Mutating a minibinder against a DUF4854 domain-containing protein

The surface that the binder covers is a largely hydrophobic stretch of strands, bordered by helices that carry both nonpolar and polar side chains. It belongs to the target, a DUF4854 domain-containing protein from Lachnospiraceae. The binder, a 77-residue minibinder, lays its first helix along this surface.

Target sequence: MEDFVNSDIMQQQLETQLASLEGSGIALNLTAEDNKLIYNFTIEDADLSAALAADPSTLESSLQSQASTFESVASSLKAAVEVENPVVVVRYLDNTGAEIVAQEFAG

Starting binder sequence: SREELVFTVRAAAMKLAVNLLVLKFALESEEEPSPEELERYRRRLQRRFIREFRRDARRFGYSRRAVRIYEDVLTAQ

Here is the predicted structure of the unmutated complex.
């Protein structure tokens, strides 16, 4: 998984994507851990972070409504990376870097 | 293909970003937006990100399939 995330083409996409989100109050970081592809979304605003952390079910429901999208990403990873049983993780982090919620998706 | 995977991963990330930005819009509004207002804002974000991706596709020579994947993933329910 790490080689895919660190590939030149994937890093170019992430750089372009970060530019699109500049000034929006959210930041994306894509990381890899063993068989896991990890979307790390940081909520930069302290008030928004506090509101979402106080009611994590809002973000949980949003993630569950998109399960088919991330199951499809995990399925596509099976065909293209040399990792057995790839997993997609989506993490929301508050403005201090603390986890609000995370969910795992498999294909 | 590896190209299809890269653009699927990118599109899925932007789909999450759209959802989070719509939520941020709702929470920052002085009055709670109607469902129609939220949907209009979502479509505006989607159109912006698709336009930006099409610009990138012209600059970097992405295939027509790559553009289709991005648009389909980003706009899927």
């Amino acid at each position: 998984m790490e080689d895919f995330v660190n590939s030149d083409i994937m890093q170019q996409q992430l750089e372009t994507q970060l530019a699109s989100l500049e000034g929006s109050g959210i930041a994306l970081n894509l990381t890899a851990e063993d068989n896991k592809l990890i979307y790390n979304f940081t909520i930069e605003d302290a008030d928004l972070s506090a509101a979402l952390a106080a009611d994590p079910s809002t973000l949980e429901s949003s993630l569950q409504s998109q399960a088919s999208t991330f199951e499809s990403v995990a399925s596509s990873l099976k065909a293209a990376v040399e990792v057995e049983n790839p997993v997609v993780v989506v993490r929301y982090l508050d403005n201090t870097g603390a986890e609000i919620v995370a969910q795992e998706f498999a294909g | 293909s590896r190209e299809e995977l890269v653009f699927t991963v990118r599109a899925a990330a932007m789909k999450l970003a759209v959802n989070l930005l719509v939520l941020k819009f709702a929470l920052e509004s002085e009055e709670e937006p109607s469902p129609e207002e939220l949907e209009r804002y979502r479509r505006r974000l989607q159109r912006r990100f698709i336009r930006e991706f099409r610009r990138d596709a012209r600059r970097f020579g992405y295939s027509r399939r790559a553009v289709r994947i991005y648009e389909d993933v980003l706009t899927a329910q």

All structures and binding effects described here are predicted by computation, and none has been measured. Each round applies mutations to the current lead, the best binder so far, beginning with the starting design.

Round 1. Does the K15S variant show enhanced predicted affinity over the current lead?

Result: No, comparable, so the lead stays. On helix 1, binder K15 rests against target Q66 and hydrogen-bonds to target T69. Serine bonds to Q66 instead, perhaps an even exchange. Binder A17 also loses contact with target L21, at no evident cost.

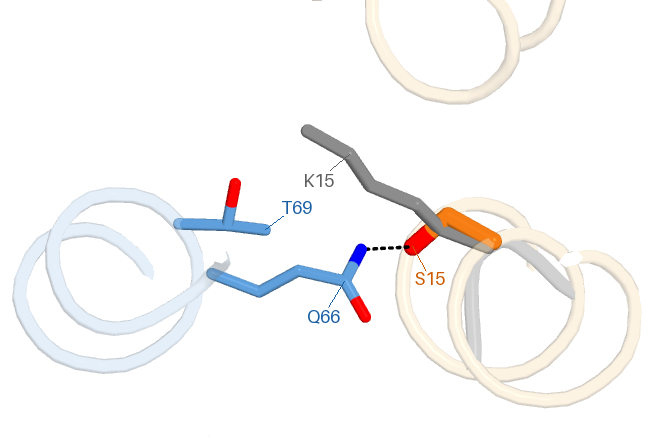
K15S is shown with the old side chain in gray, the new one in orange, and target Q66 and T69 in blue. Dashes in these pictures mark polar contacts in a single prediction; some don't hold up in repeat predictions, and the text doesn't count them.

Round 2. True or false: compared with the current lead, R2V+L21I+K24W changes predicted binding very little.

Result: False; it deteriorates. All three sites lie on helix 1. Valine gives up a faint contact with target F4 and S7, while isoleucine stays against target I26. Tryptophan still meets target L48 but lacks the lysine's hydrogen bond to the backbone of target S24. Binder R48 also loses its bond to the backbone of target S20, and binder A17 leaves target L21. No single mutation can be blamed.

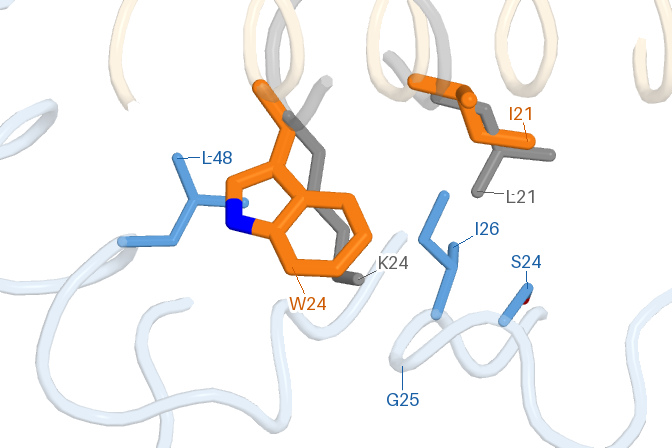
K24W and L21I are shown with target S24, G25, I26 and L48.

Round 3. Is the K24P variant predicted to bind better than, worse than, or the same as the current lead?

Result: Worse. Proline keeps the contact with target L48, but the bond to target S24 disappears and binder A17 again parts from target L21. Proline has no backbone amide hydrogen, so it may also destabilize helix 1.

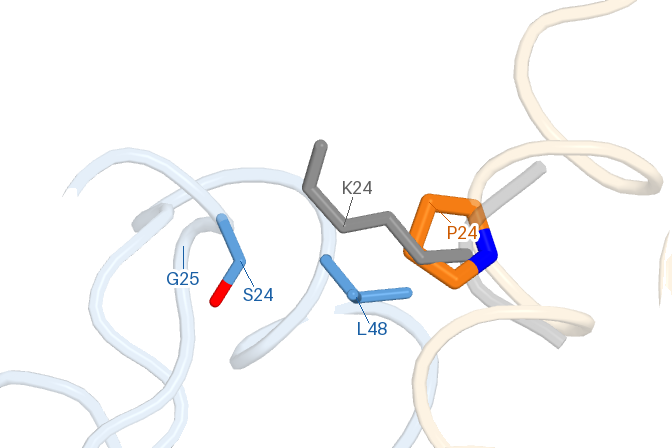
K24P is shown with target S24, G25 and L48.

Round 4. Relative to the current lead, would F7W+V9Y+E52T be expected to raise or lower binding?

Result: Lower it, most likely. On helix 1, binder V9 nestles among target F4, M10, L37 and Y39. Tyrosine keeps a backbone hydrogen bond to Y39 but trades the packing against L37 and Y39 for target V73 and L77, and bonds to target S76. Binder L5 loses target L77, so the ring may be crowding the site. Tryptophan retains the contact with target Q13, while threonine on helix 2 loses the glutamate's hydrogen bond to target S20, another possible cost.

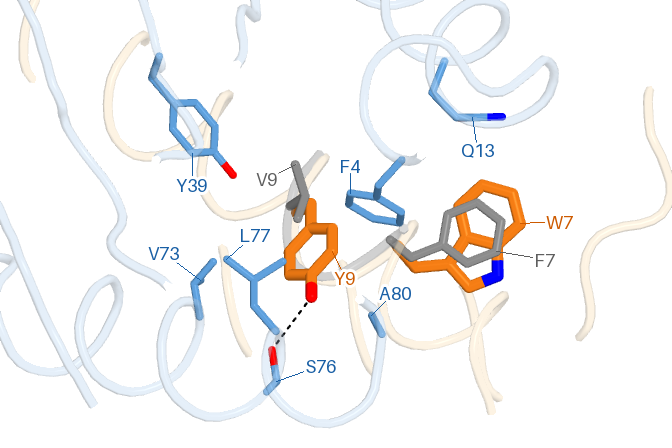
V9Y and F7W are shown with target F4, Q13, Y39, V73, S76 and L77.

Round 5. Answer with up, down, or flat: how does K15L affect predicted binding?

Result: Flat. Leucine lies against target Q66 and T69 without the lysine's hydrogen bond, which suggests that the bond is dispensable.

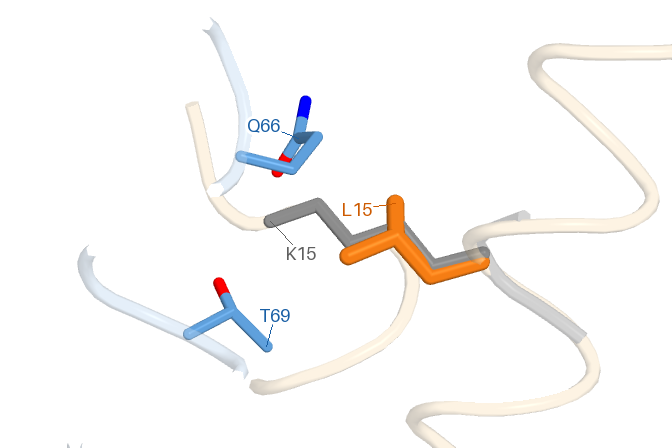
K15L is shown with target Q66 and T69.

Round 6. Is the K15Q variant predicted to bind more tightly than the current lead?

Result: No, about as tightly. Glutamine bonds to target Q66 in place of T69. Elsewhere, binder F60 and Y62 pick up target Q12, and binder R10 swaps packing for a hydrogen bond at target T16, with no net benefit.

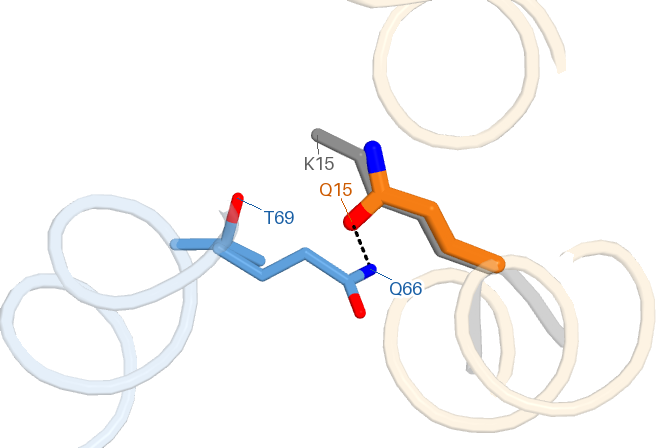
K15Q is shown with target Q66 and T69.

Round 7. Does the L16Y variant show enhanced computed affinity over the current lead?

Result: No, diminished. Binder L16, midway along helix 1, sits against target F41, F70 and V90. Tyrosine keeps these neighbours and adds target L63 and Q66, but its larger ring and polar hydroxyl probably suit this hydrophobic pocket poorly. Touching more residues need not mean fitting better.

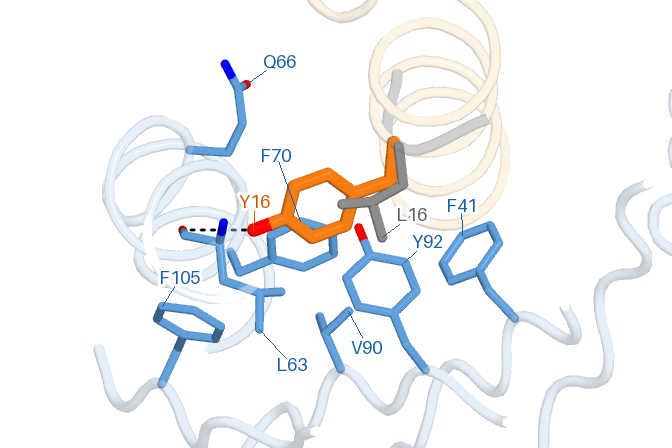
L16Y is shown with target F41, L63, Q66, F70 and V90.

Round 8. True or false: T8M+L16Y+D56T leaves modelled binding close to that of the current lead.

Result: False; it deteriorates. Methionine on helix 1 settles against target V73 and S76, and threonine on helix 2 against target T16, where the old residues made only glancing contact. Tyrosine now bonds to the backbone of target Q66 but leaves target V90, and binder K15 stops packing against Q66. Since L16Y is unfavorable alone, it is the likeliest cause.

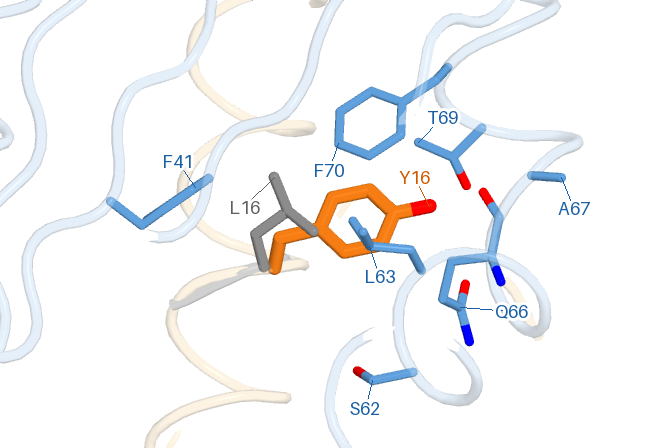
L16Y is shown with target F41, Q66, T69 and F70.

Round 9. Is L21N+K24M+V73H better, worse, or the same as the current lead for predicted binding?

Result: About the same, so the starting design remains the lead. Asparagine loosens the contact with target I26, while methionine spreads over target G25, I26 and L48, possibly compensating. Histidine on helix 3 merely grazes the target, as valine did. The bond to target S24 is lost here too, so its loss alone seems insufficient to explain rounds 2 and 3.

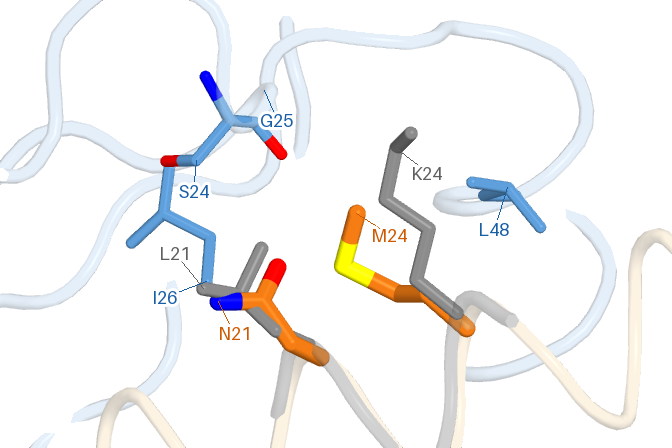
K24M and L21N are shown with target S24, G25, I26 and L48.

Round 10. Would F60Y be expected to raise or lower binding relative to the current lead?

Result: Raise it, most likely, and this variant becomes the current lead. On helix 2, phenylalanine only brushes target Q12, and tyrosine only brushes target Q12 and T16. A hydroxyl may suit this polar edge, but the contacts do not explain the gain.

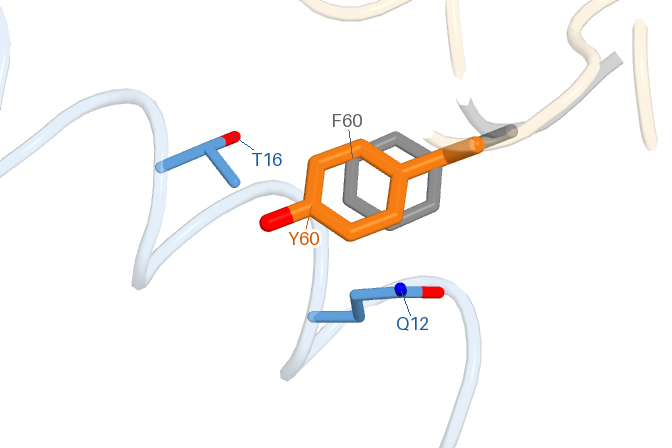
F60Y is shown with target Q12 and T16.

Round 11. Up, down, or flat: how does V6N+A17G+L20E affect computed binding?

Result: Down, by a large margin. The variant cannot be placed reliably on the target, so its contacts are unknown. In the lead, binder V6 touches target F4, I9, M10 and Q13, binder A17 touches target L21, and binder L20 touches target I26, I43 and Y92. Asparagine and glutamate would bring polarity and charge to mostly nonpolar sites, and glycine may loosen helix 1. Their separate effects cannot be told apart.

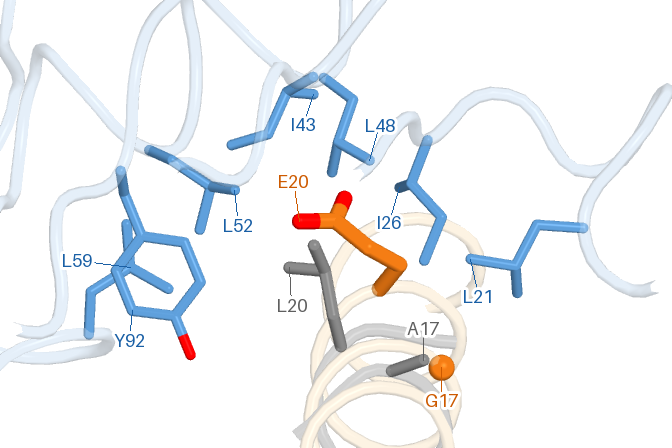
L20E and A17G, laid onto the earlier design's pose, are shown with target L21, I26, I43 and Y92.

Round 12. Is the R10M variant predicted to bind more tightly than the current lead?

Result: Yes, more tightly, and R10M joins F60Y in the lead. On helix 1, binder R10 engages polar target residues, with hydrogen bonds to Q13 and Q17 and packing against Q13 and T16. Methionine gives up those bonds and lies against target M10, Q13, L14 and Q17, so the gain plausibly comes from covering nonpolar surface. Binder Y60 also closes against target Q12, and binder Y62 bonds to it.

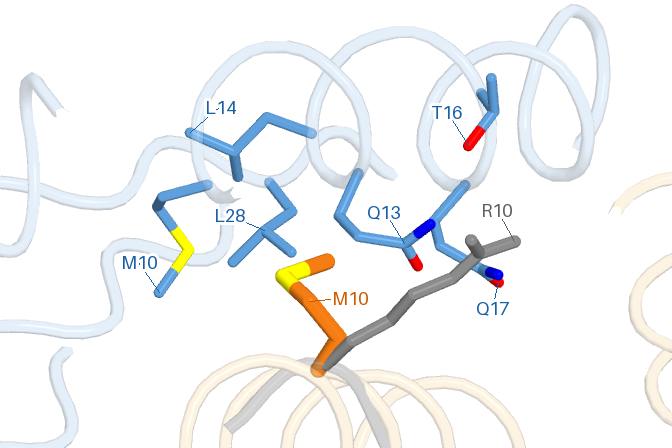
R10M is shown with target M10, Q13, L14, T16 and Q17.

Round 13. Does the R2A variant show enhanced modelled affinity over the current lead?

Result: No, comparable, and the lead is unchanged. At the start of helix 1, arginine skims target F4 and A80, and alanine skims only F4, so there appears to be little to lose.

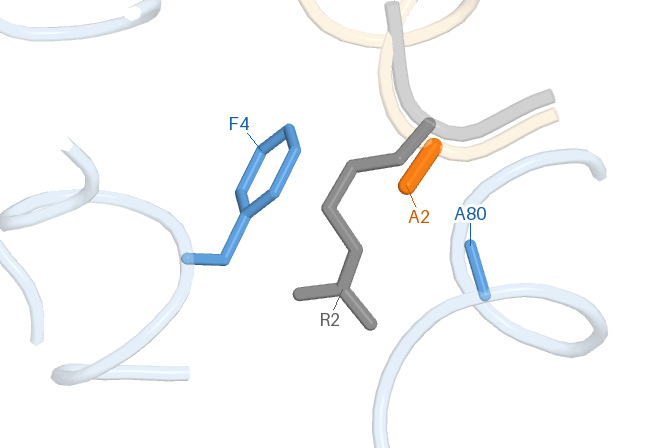
R2A is shown with target F4 and A80.

Round 14. True or false: compared with the current lead, L5N changes predicted binding very little.

Result: True, and it is not carried forward. Binder L5 on helix 1 contacts target F4, S76 and L77, whereas asparagine contacts target F4 and A80. A large hydrophobic side chain seems unnecessary here.

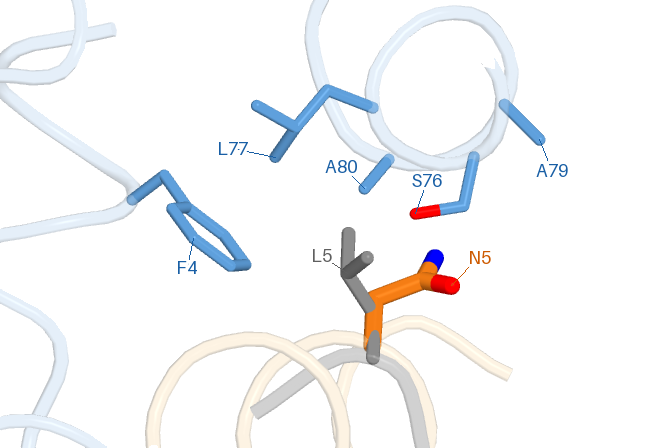
L5N is shown with target F4, S76, L77 and A80.

Round 15. Is the E71I variant expected to bind better than, worse than, or the same as the current lead?

Result: Much the same, so the lead stands. At this helix 3 position, neither glutamate nor isoleucine makes lasting contact with the target.

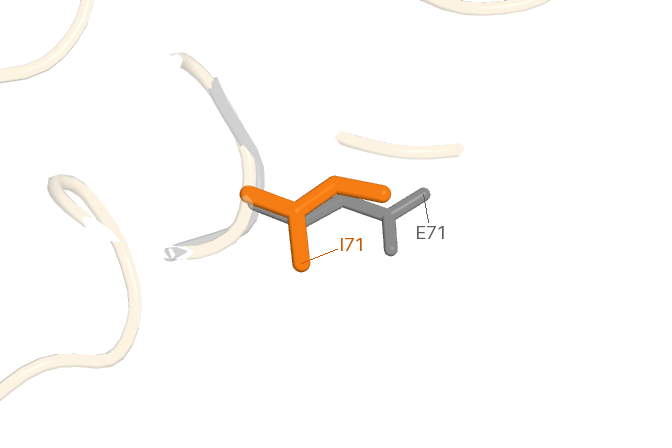
E71I is shown with no target residue close enough to be drawn.

Round 16. Relative to the current lead, would L5A+L23A+F53V be expected to raise or lower binding?

Result: Raise it, most likely, and all three mutations are kept. Each shrinks a side chain. Binder A5 retains only target F4, and binder A23, further along helix 1, gives up target L52 and T58. Binder V53 on helix 2 hardly reaches the target, much like the phenylalanine. Elsewhere, binder R2 gains packing against target F4 and I9, and binder T8 against target V73, while binder M14 leaves target Q17 and binder K24 leaves target L48. Less bulk may let helix 1 settle differently, but no single mutation can be credited.

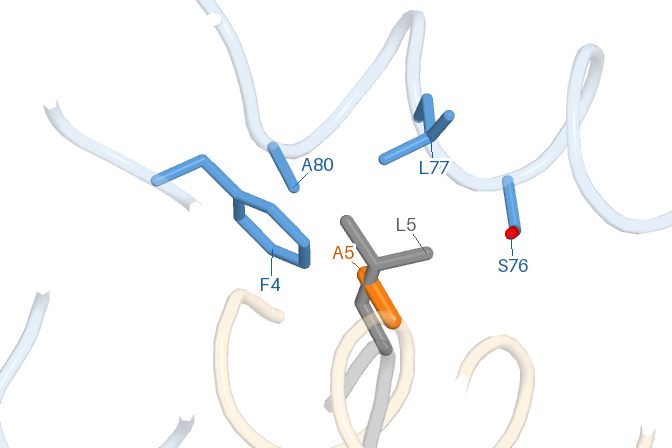
L5A is shown with target F4, S76, L77 and A80.

The best design overall carries L5A+R10M+L23A+F53V+F60Y. It is predicted to bind far better than the starting design, and its interface is modelled with confidence.

Final binder sequence: SREEAVFTVMAAAMKLAVNLLVAKFALESEEEPSPEELERYRRRLQRRFIREVRRDARRYGYSRRAVRIYEDVLTAQ

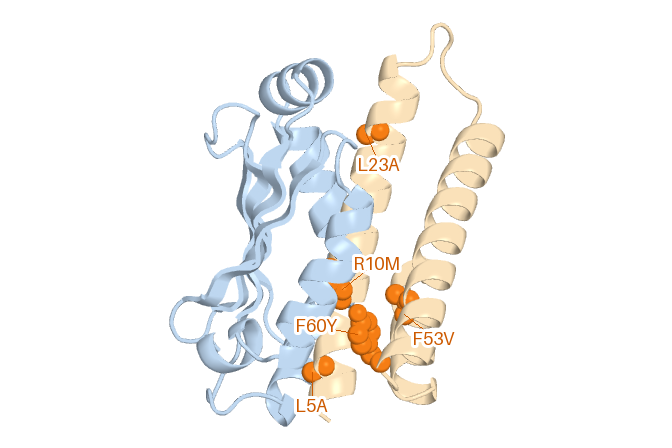
The whole final complex is shown with the target in pale blue, the binder in pale orange, and the side chains that differ from the start as orange spheres.

Against this target, the predictions favor a first helix with a nonpolar face of modestly sized side chains. Binder V6 and V9 cover the patch around target F4 and M10, methionine at binder position 10 reaches target L14, and binder L16 and L20 sit against target F41 and its hydrophobic neighbours. Single mutations support methionine over arginine at 10 and leucine over tyrosine at 16, while the evidence for 6, 9 and 20 comes from contacts and combined changes. At the polar edge near target Q12, tyrosine is favored over phenylalanine at binder position 60. Smaller residues at binder positions 5, 23 and 53 are favored as a set, and position 15 accepts lysine, serine, leucine or glutamine.

In the binder, the predictions argue against tyrosine at 16, proline at 24 and, most strongly, the combination of a polar residue at 6, glycine at 17 and a charge at 20. Large aromatics at 9 and 24 also deserve caution, although each appears only alongside other mutations.